How does an antibody hold a site that combines a nonpolar sheet, charged arginines and a glycine-rich tail offering little but backbone? That is the problem posed by this MoaD/ThiS family protein from Solidesulfovibrio. All structures and binding effects here are computed; none are measured.

Target: MSRAVSVRLLAGLARQAASAPPDGRLDLADGETVASLAARCGVDPAAVGTVLVNGRAAGPEVRLAPGDDVVFVPPITGG

Starting antibody Fv: VH: QVQLVQSGAEVKKPGSSVKVSCKASGGSFRNSIFSWVRQAPGQGLEWMGGILPLFNILNYAQKFQGRVTITADESTSTAYMELSSLRSEDTAVYYCARLELEFFFGKKPQDDDTHIWGQGTTVTVSS VL: QSALTQPASVSASPGQSITISCTGTSSDVEKLRLVSWYQQHPGKAPKLLIFDVSYRPSGVSHRFSGSKSGNTASLTISGLQAEDEADYYCSSVGANKQSVFGTGTKVTVL

The predicted pose of the binder on its target:
Amino acid sequence: MSRAVSVRLLAGLARQAASAPPDGRLDLADGETVASLAARCGVDPAAVGTVLVNGRAAGPEVRLAPGDDVVFVPPITGG
Amino acid sequence: QVQLVQSGAEVKKPGSSVKVSCKASGGSFRNSIFSWVRQAPGQGLEWMGGILPLFNILNYAQKFQGRVTITADESTSTAYMELSSLRSEDTAVYYCARLELEFFFGKKPQDDDTHIWGQGTTVTVSS
Amino acid sequence: QSALTQPASVSASPGQSITISCTGTSSDVEKLRLVSWYQQHPGKAPKLLIFDVSYRPSGVSHRFSGSKSGNTASLTISGLQAEDEADYYCSSVGANKQSVFGTGTKVTVL
Repeated sequence: MSRAVSVRLLAGLARQAASAPPDGRLDLADGETVASLAARCGVDPAAVGTVLVNGRAAGPEVRLAPGDDVVFVPPITGG
Repeated sequence: QVQLVQSGAEVKKPGSSVKVSCKASGGSFRNSIFSWVRQAPGQGLEWMGGILPLFNILNYAQKFQGRVTITADESTSTAYMELSSLRSEDTAVYYCARLELEFFFGKKPQDDDTHIWGQGTTVTVSS
Repeated sequence: QSALTQPASVSASPGQSITISCTGTSSDVEKLRLVSWYQQHPGKAPKLLIFDVSYRPSGVSHRFSGSKSGNTASLTISGLQAEDEADYYCSSVGANKQSVFGTGTKVTVL
């Protein structure tokens, strides 16, 4: 509960994310990073364009903290 | 009904700039990715870059880095692409394309995302 | 540069099926990510047919299907009709997150 984050998966990322929690909340694992959170949601890292943590771009090695708001955005495509 | 209407054709001299507009109607402007793609006469499609206005996420094709500026104005629901230092090789039809994203809080999408293209803007660069 | 190669042209008679290939030829695109397919009639804007390899947007005929194997994606048009005569482009996203279009394929209905 106190170790939870909010997760939003946009568009096609949500189609891949069979493990995504229905309320958009996920309890953090110890040492959780952007990359490990994506894996736990079933998100293919190759399908991600930008990850925002609290509105700021974050790399895959960034460590997450309780209360963080994480958004996975697909790449900007040709249309 | 979701639509994209682009600004009219332009004739430009080498060395000048062009700014093409893409007016969106319907759907959620800020939750859409707007992409810019050009097509030189008789040639294929070439991606230039795009923007997601909600978070002001920009991605420019490396070929155009430094010459292209992509912006969005939520108050007018209009995306823009400006290409500077024009050359004859920049003669092309310039398209905007819109992908409206659905936000999911742990639920899978029920319907397809909206994917539409504008009608195109012909830019001719000649001396 | 285009790292996605398509055949320049494909032709077939009405009612036949055709397959258009899209092959990733560089290390950036050999894994073919988020493959999309677009149809473009002369003088018109492209139209999305398939996204994320095999998903069909609402309003697109079930005669269009997509698949991927290794570094090659395929668009199949079954029950070929006259209106399918157009140019077709694939697209993918490279490892560097740059979008790229394929070289394009002209489909002729005989």

Binder residues carry HC (heavy chain) or LC (light chain); unmarked residues are the target's. Numbering is sequential along each chain. Each variant is built on and compared with the reference, the best design so far.

## Variant 1

Should I expect HC R30S + F103M + F105Y to leave binding intact, or change it?

Result: Predicted binding stays about intact, and the starting design remains the reference. In CDR-H3, HC Met103 takes over phenylalanine's nonpolar contact with Leu10, while HC Tyr105 trades Arg8 for Val7 and Ala20 through Pro22. HC position 30 has no lasting contact either way.

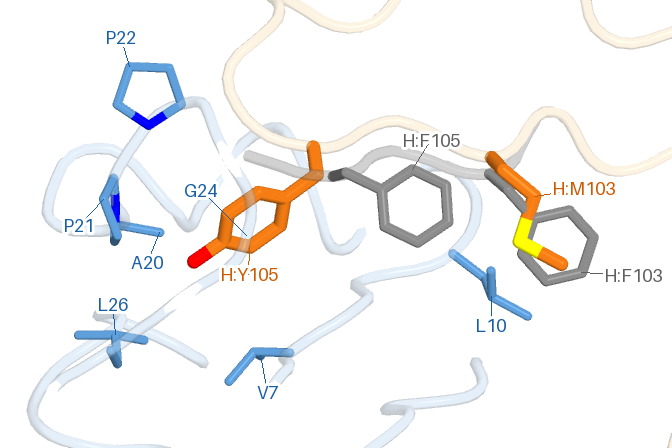
HC F105Y + F103M near Val7, Leu10 and Pro21, with old side chains gray, new ones orange and target residues blue. Throughout, dashed lines are the polar contacts of just the one model drawn; a bond that most other predictions lack is treated as absent in the text.

## Variant 2

Should I expect HC I57Q + LC R33M + V93Y + K97V to boost binding?

Result: No, expect a steep decline; the reference stays. The original residues cover Thr50, Val73, Ala46 and Pro75, and LC Lys97 hydrogen-bonds to the Pro45 and Val48 backbone. Valine's side chain cannot form such bonds, but without a reliable modelled complex, the cause is uncertain.

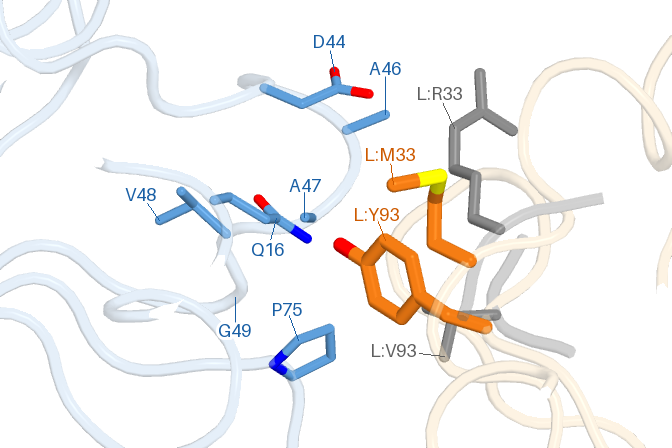
LC V93Y + R33M near Ala46 and Pro75.

## Variant 3

I'm planning to introduce HC G50R. What happens to binding?

Result: Predicted binding decreases sharply, and the replacement is dropped. HC Gly50, in CDR-H2, just grazes Ile76. The variant cannot be placed confidently; arginine probably needs more room than this position offers.

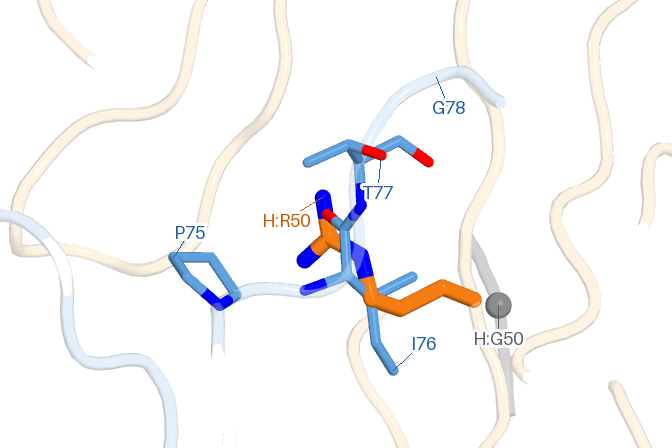
HC G50R overlaid on the reference pose, near Ile76 and Thr77.

## Variant 4

With HC G50E + I57L + LC V93S + K97S, does the binder become less sticky?

Result: Yes, it is predicted to be far less sticky, so the reference stands. No dependable pose emerges. Crowding beside Ile76 is again plausible, though the short LC serines may also forfeit the hold on Pro75, Pro45 and Val48.

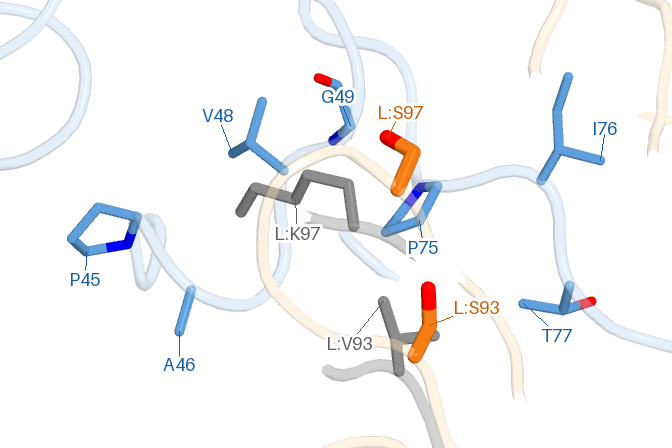
LC V93S + K97S overlaid on the reference pose, near Pro45, Val48 and Pro75.

## Variant 5

Should I expect HC I57L + L99H + F105Y + K107Y to leave binding intact, or change it?

Result: Expect a change for the better; this becomes the reference. HC Lys107 only brushes Ala14, whereas tyrosine's broad ring lies against Arg15, Ala17 and Ala18. HC Leu57 keeps Thr50 and Val73 and adds Ile76. HC positions 99 and 105 gain no partners. Wider packing may explain the improvement, though no replacement is isolated.

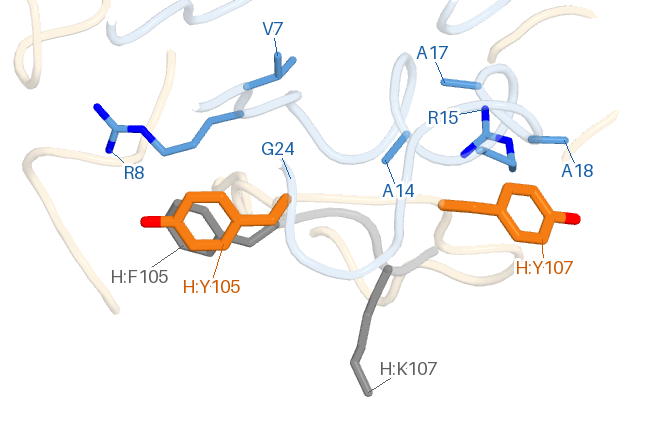
HC F105Y + K107Y near Arg8, Arg15, Ala17 and Ala18.

## Variant 6

Should I expect HC F104W + P109Y + LC Y55L to boost binding?

Result: No, expect little change; the reference stays. HC Trp104 still meets Ala14 but loses a backbone hydrogen bond to Leu9, resting against it instead. HC Tyr109 finds no steady partner, and LC Leu55 preserves the Arg15 contact.

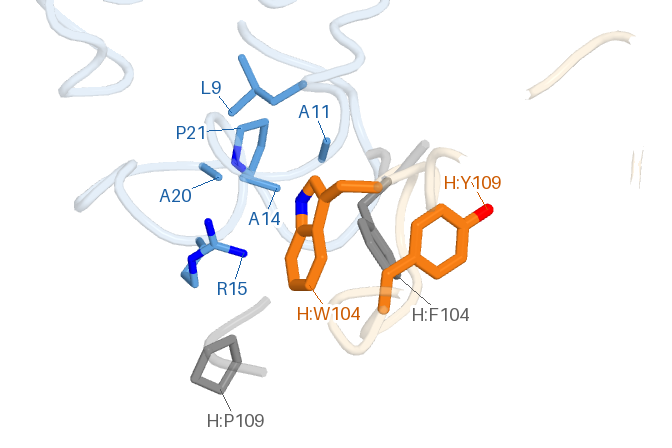
HC F104W + P109Y near Leu9, Ala14 and Arg15.

## Variant 7

I'm planning to introduce HC F103M alone. What happens to binding?

Result: Predicted binding stays put, as does the reference. Both side chains lean on Leu10, suggesting that this nonpolar contact needs no aromatic ring.

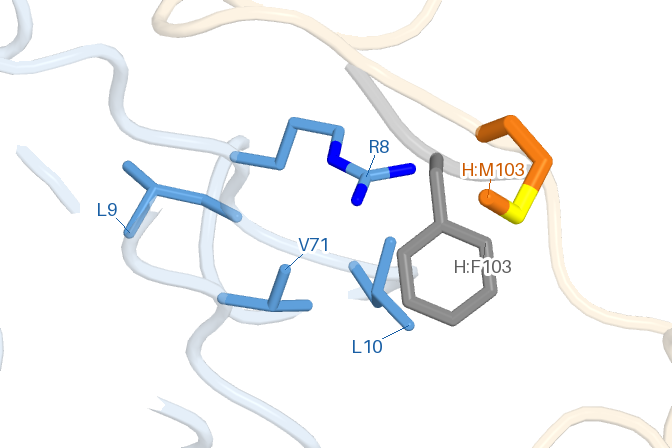
HC F103M near Arg8, Leu10 and Val71.

## Variant 8

With HC F34Y + F103M + LC S99L, does the binder become less sticky?

Result: No, it is predicted to be stickier and becomes the reference. HC Met103 reaches Arg8 as well as Leu10, LC Leu99 offers Thr77 more nonpolar surface than serine, and HC position 34 remains without steady contact. Backbone hydrogen bonds along the tail rearrange: HC Trp47 replaces HC Ser35 at Thr77, and HC His115 engages Gly78. Since HC F103M alone is neutral, the gain probably involves at least one of its companions.

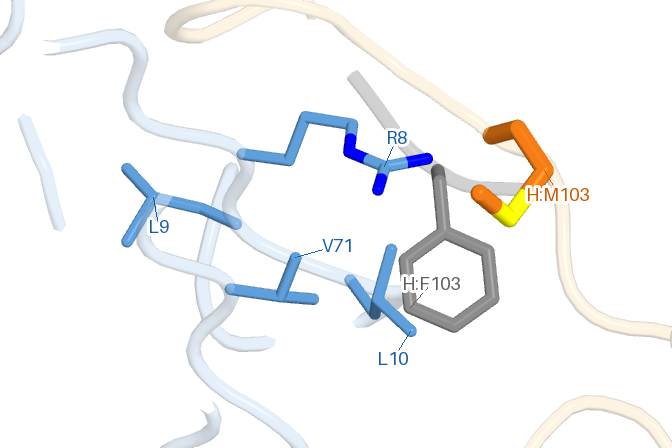
HC F103M beside Arg8 and Leu10.

## Variant 9

Should I expect LC R33Y to leave binding intact, or change it?

Result: Expect it to stay about intact; the reference is unchanged. Arginine and tyrosine at this CDR-L1 position both rest on Ala46, so the charge seems dispensable.

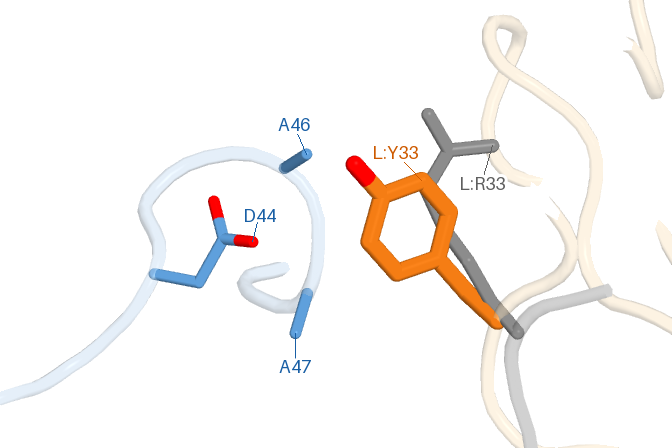
LC R33Y near Asp44 and Ala46.

## Variant 10

Should I expect HC D113E to boost binding?

Result: Yes, a boost is predicted, making this the reference. Aspartate has no lasting contact, while the longer glutamate just reaches Gly12 and positively charged Arg15. HC Tyr107 also meets Arg15, HC Lys108 gains a backbone hydrogen bond with Ala14, and HC Phe55 reaches Leu10. The benefit may be largely indirect, through a better-seated CDR-H3.

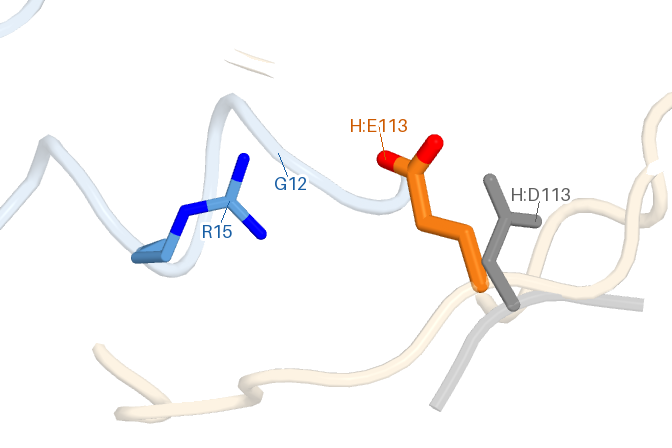
HC D113E near Gly12 and Arg15.

## Variant 11

I'm planning to introduce HC F55I + N59V + Y105N + LC D52Y. What happens to binding?

Result: Computed binding decreases greatly, and the variant is discarded. HC Ile55 gives up the ring's contacts with Leu10, Val71 and Val73. HC Val59 loses the hydrogen bond to Ile76, HC Asn105 scarcely reaches Arg8, and LC Tyr52 cannot keep the Arg15 salt bridge. Any of these losses could matter.

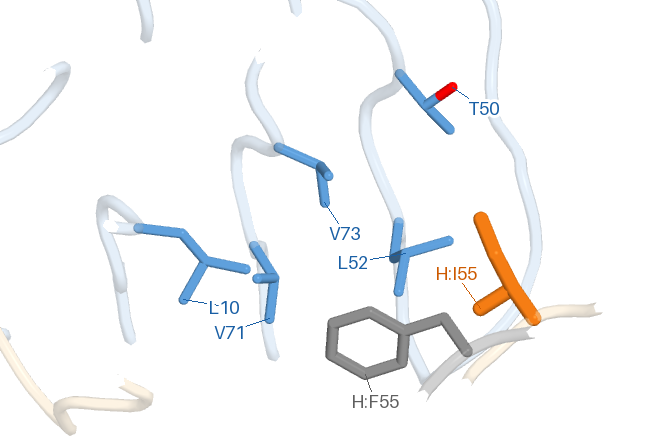
HC F55I near Leu10, Leu52, Val71 and Val73.

## Variant 12

With HC P109D + Q110D + LC L34D, does the binder become less sticky?

Result: No, it is modelled as about equally sticky; the reference stays. Salt bridges appear from HC Asp111 to Arg15 and LC Arg33 to Asp44. They may be offset as HC position 110 loses its hydrogen bond to Arg15 and HC Phe55 leaves Leu10.

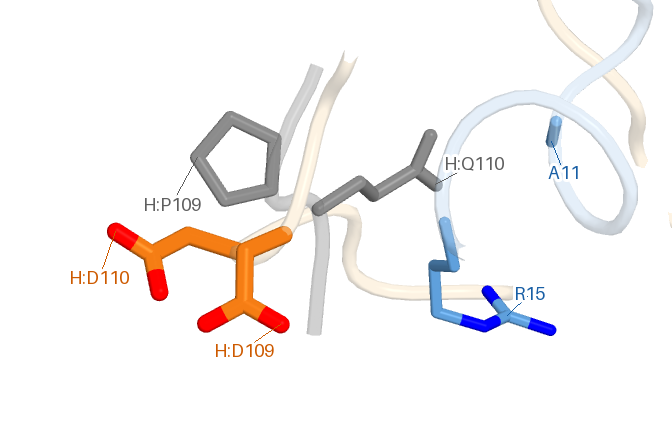
HC Q110D + P109D near Ala11 and Arg15.

## Variant 13

Should I expect HC I51L + L57I + M103R + Y105E to leave binding intact, or change it?

Result: Expect a change for the worse; the reference holds. The leucine and isoleucine swaps preserve their contacts. Charged HC Arg103 and HC Glu105, however, let go of Arg8, Leu10 and Asp23, and neighbouring backbone hydrogen bonds to Leu9 and Ala11 vanish. Uncharged packing probably helps align this stretch.

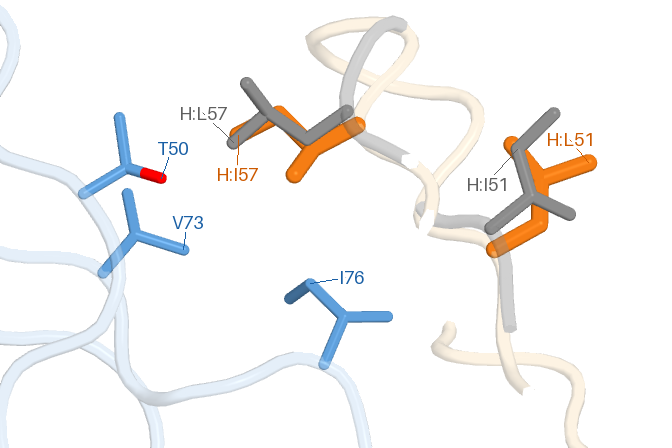
HC L57I + I51L near Thr50, Val73 and Ile76.

## Variant 14

Should I expect HC H99L + M103F + LC L99P to boost binding?

Result: No, expect a large decline; nothing is carried forward. The HC reversions lose Gly78 and Arg8, LC Pro99 touches Ile76 instead of Thr77 and Gly79, and HC Trp47 releases Thr77. Rigid proline may distort the tail's pocket, but it is not tested alone.

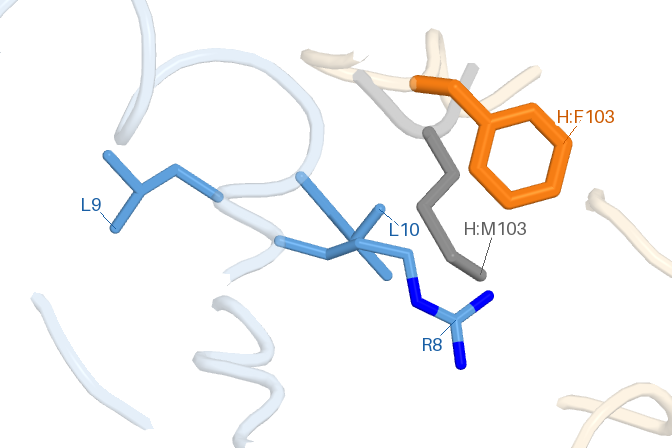
HC M103F near Arg8 and Leu10.

## Variant 15

I'm planning to introduce HC F55R + L57Y + LC D52Q. What happens to binding?

Result: Predicted binding falls steeply, leaving the reference in place. No trustworthy pose shows why. Charge and bulk may suit the nonpolar patch around Val73 poorly, and neutral glutamine cannot form the Arg15 salt bridge.

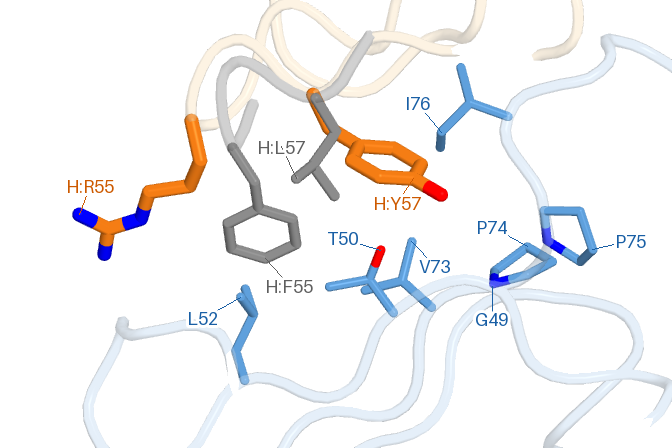
HC L57Y + F55R overlaid on the reference pose, near Thr50, Leu52 and Val73.

## Variant 16

With HC Y34F + Y107A + K108D + LC E30R, does the binder become less sticky?

Result: Yes, it is predicted to be less sticky, and the reference is kept. Small HC Ala107 loses Arg15, Ala17 and Ala18, and HC Asp108 loses backbone hydrogen bonds with Ala14 and Arg15. These seem the likelier causes, since the other two positions have no steady contact before or after.

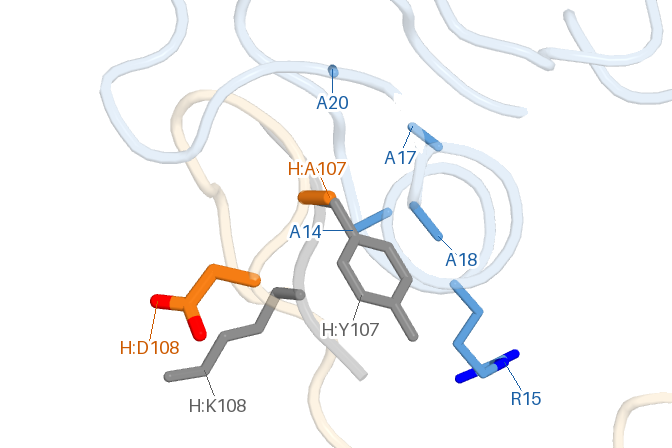
HC Y107A + K108D near Ala14, Arg15, Ala17 and Ala18.

## The best design

Variant 10 is the best overall, with predicted binding far better than the start. It carries HC F34Y + I57L + L99H + F103M + F105Y + K107Y + D113E + LC S99L.

Final sequence: VH: QVQLVQSGAEVKKPGSSVKVSCKASGGSFRNSIYSWVRQAPGQGLEWMGGILPLFNLLNYAQKFQGRVTITADESTSTAYMELSSLRSEDTAVYYCARHELEMFYGYKPQDDETHIWGQGTTVTVSS VL: QSALTQPASVSASPGQSITISCTGTSSDVEKLRLVSWYQQHPGKAPKLLIFDVSYRPSGVSHRFSGSKSGNTASLTISGLQAEDEADYYCSSVGANKQLVFGTGTKVTVL

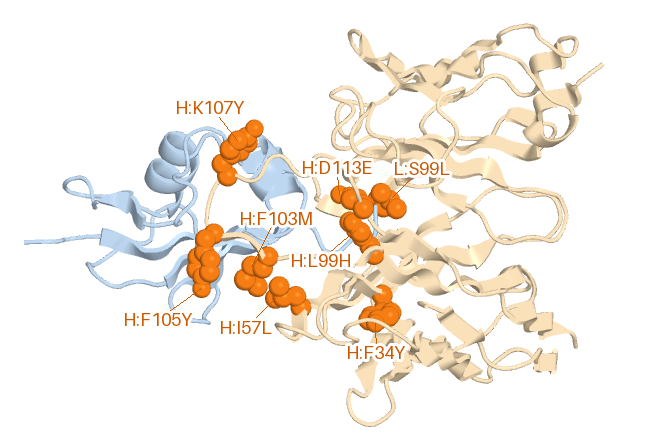
The final complex, with the target pale blue, the binder pale orange and side chains differing from the start as orange spheres.

## What does this target want?

Most replacements come in groups, so individual preferences are largely inferred. On the sheet, the predictions favor nonpolar cover: HC Phe55, with leucine or isoleucine at HC position 57. Beside Arg8 and Leu10, they favor methionine or phenylalanine at HC position 103 and an aromatic ring at HC position 105. Around Arg15, they favor aromatic HC Tyr107 and acidic LC Asp52 and HC Glu113.

The tail is best served by packing from LC Val93, LC Leu99 and HC His99, with hydrogen bonds to its backbone from HC Trp47, HC Asn59 and HC His115. LC Lys97 likewise holds the Pro45 and Val48 backbone.

The predictions argue against large charged residues in place of HC Gly50, charges at HC positions 55, 103 and 105, proline at LC position 99, and giving up the Arg15 salt bridge.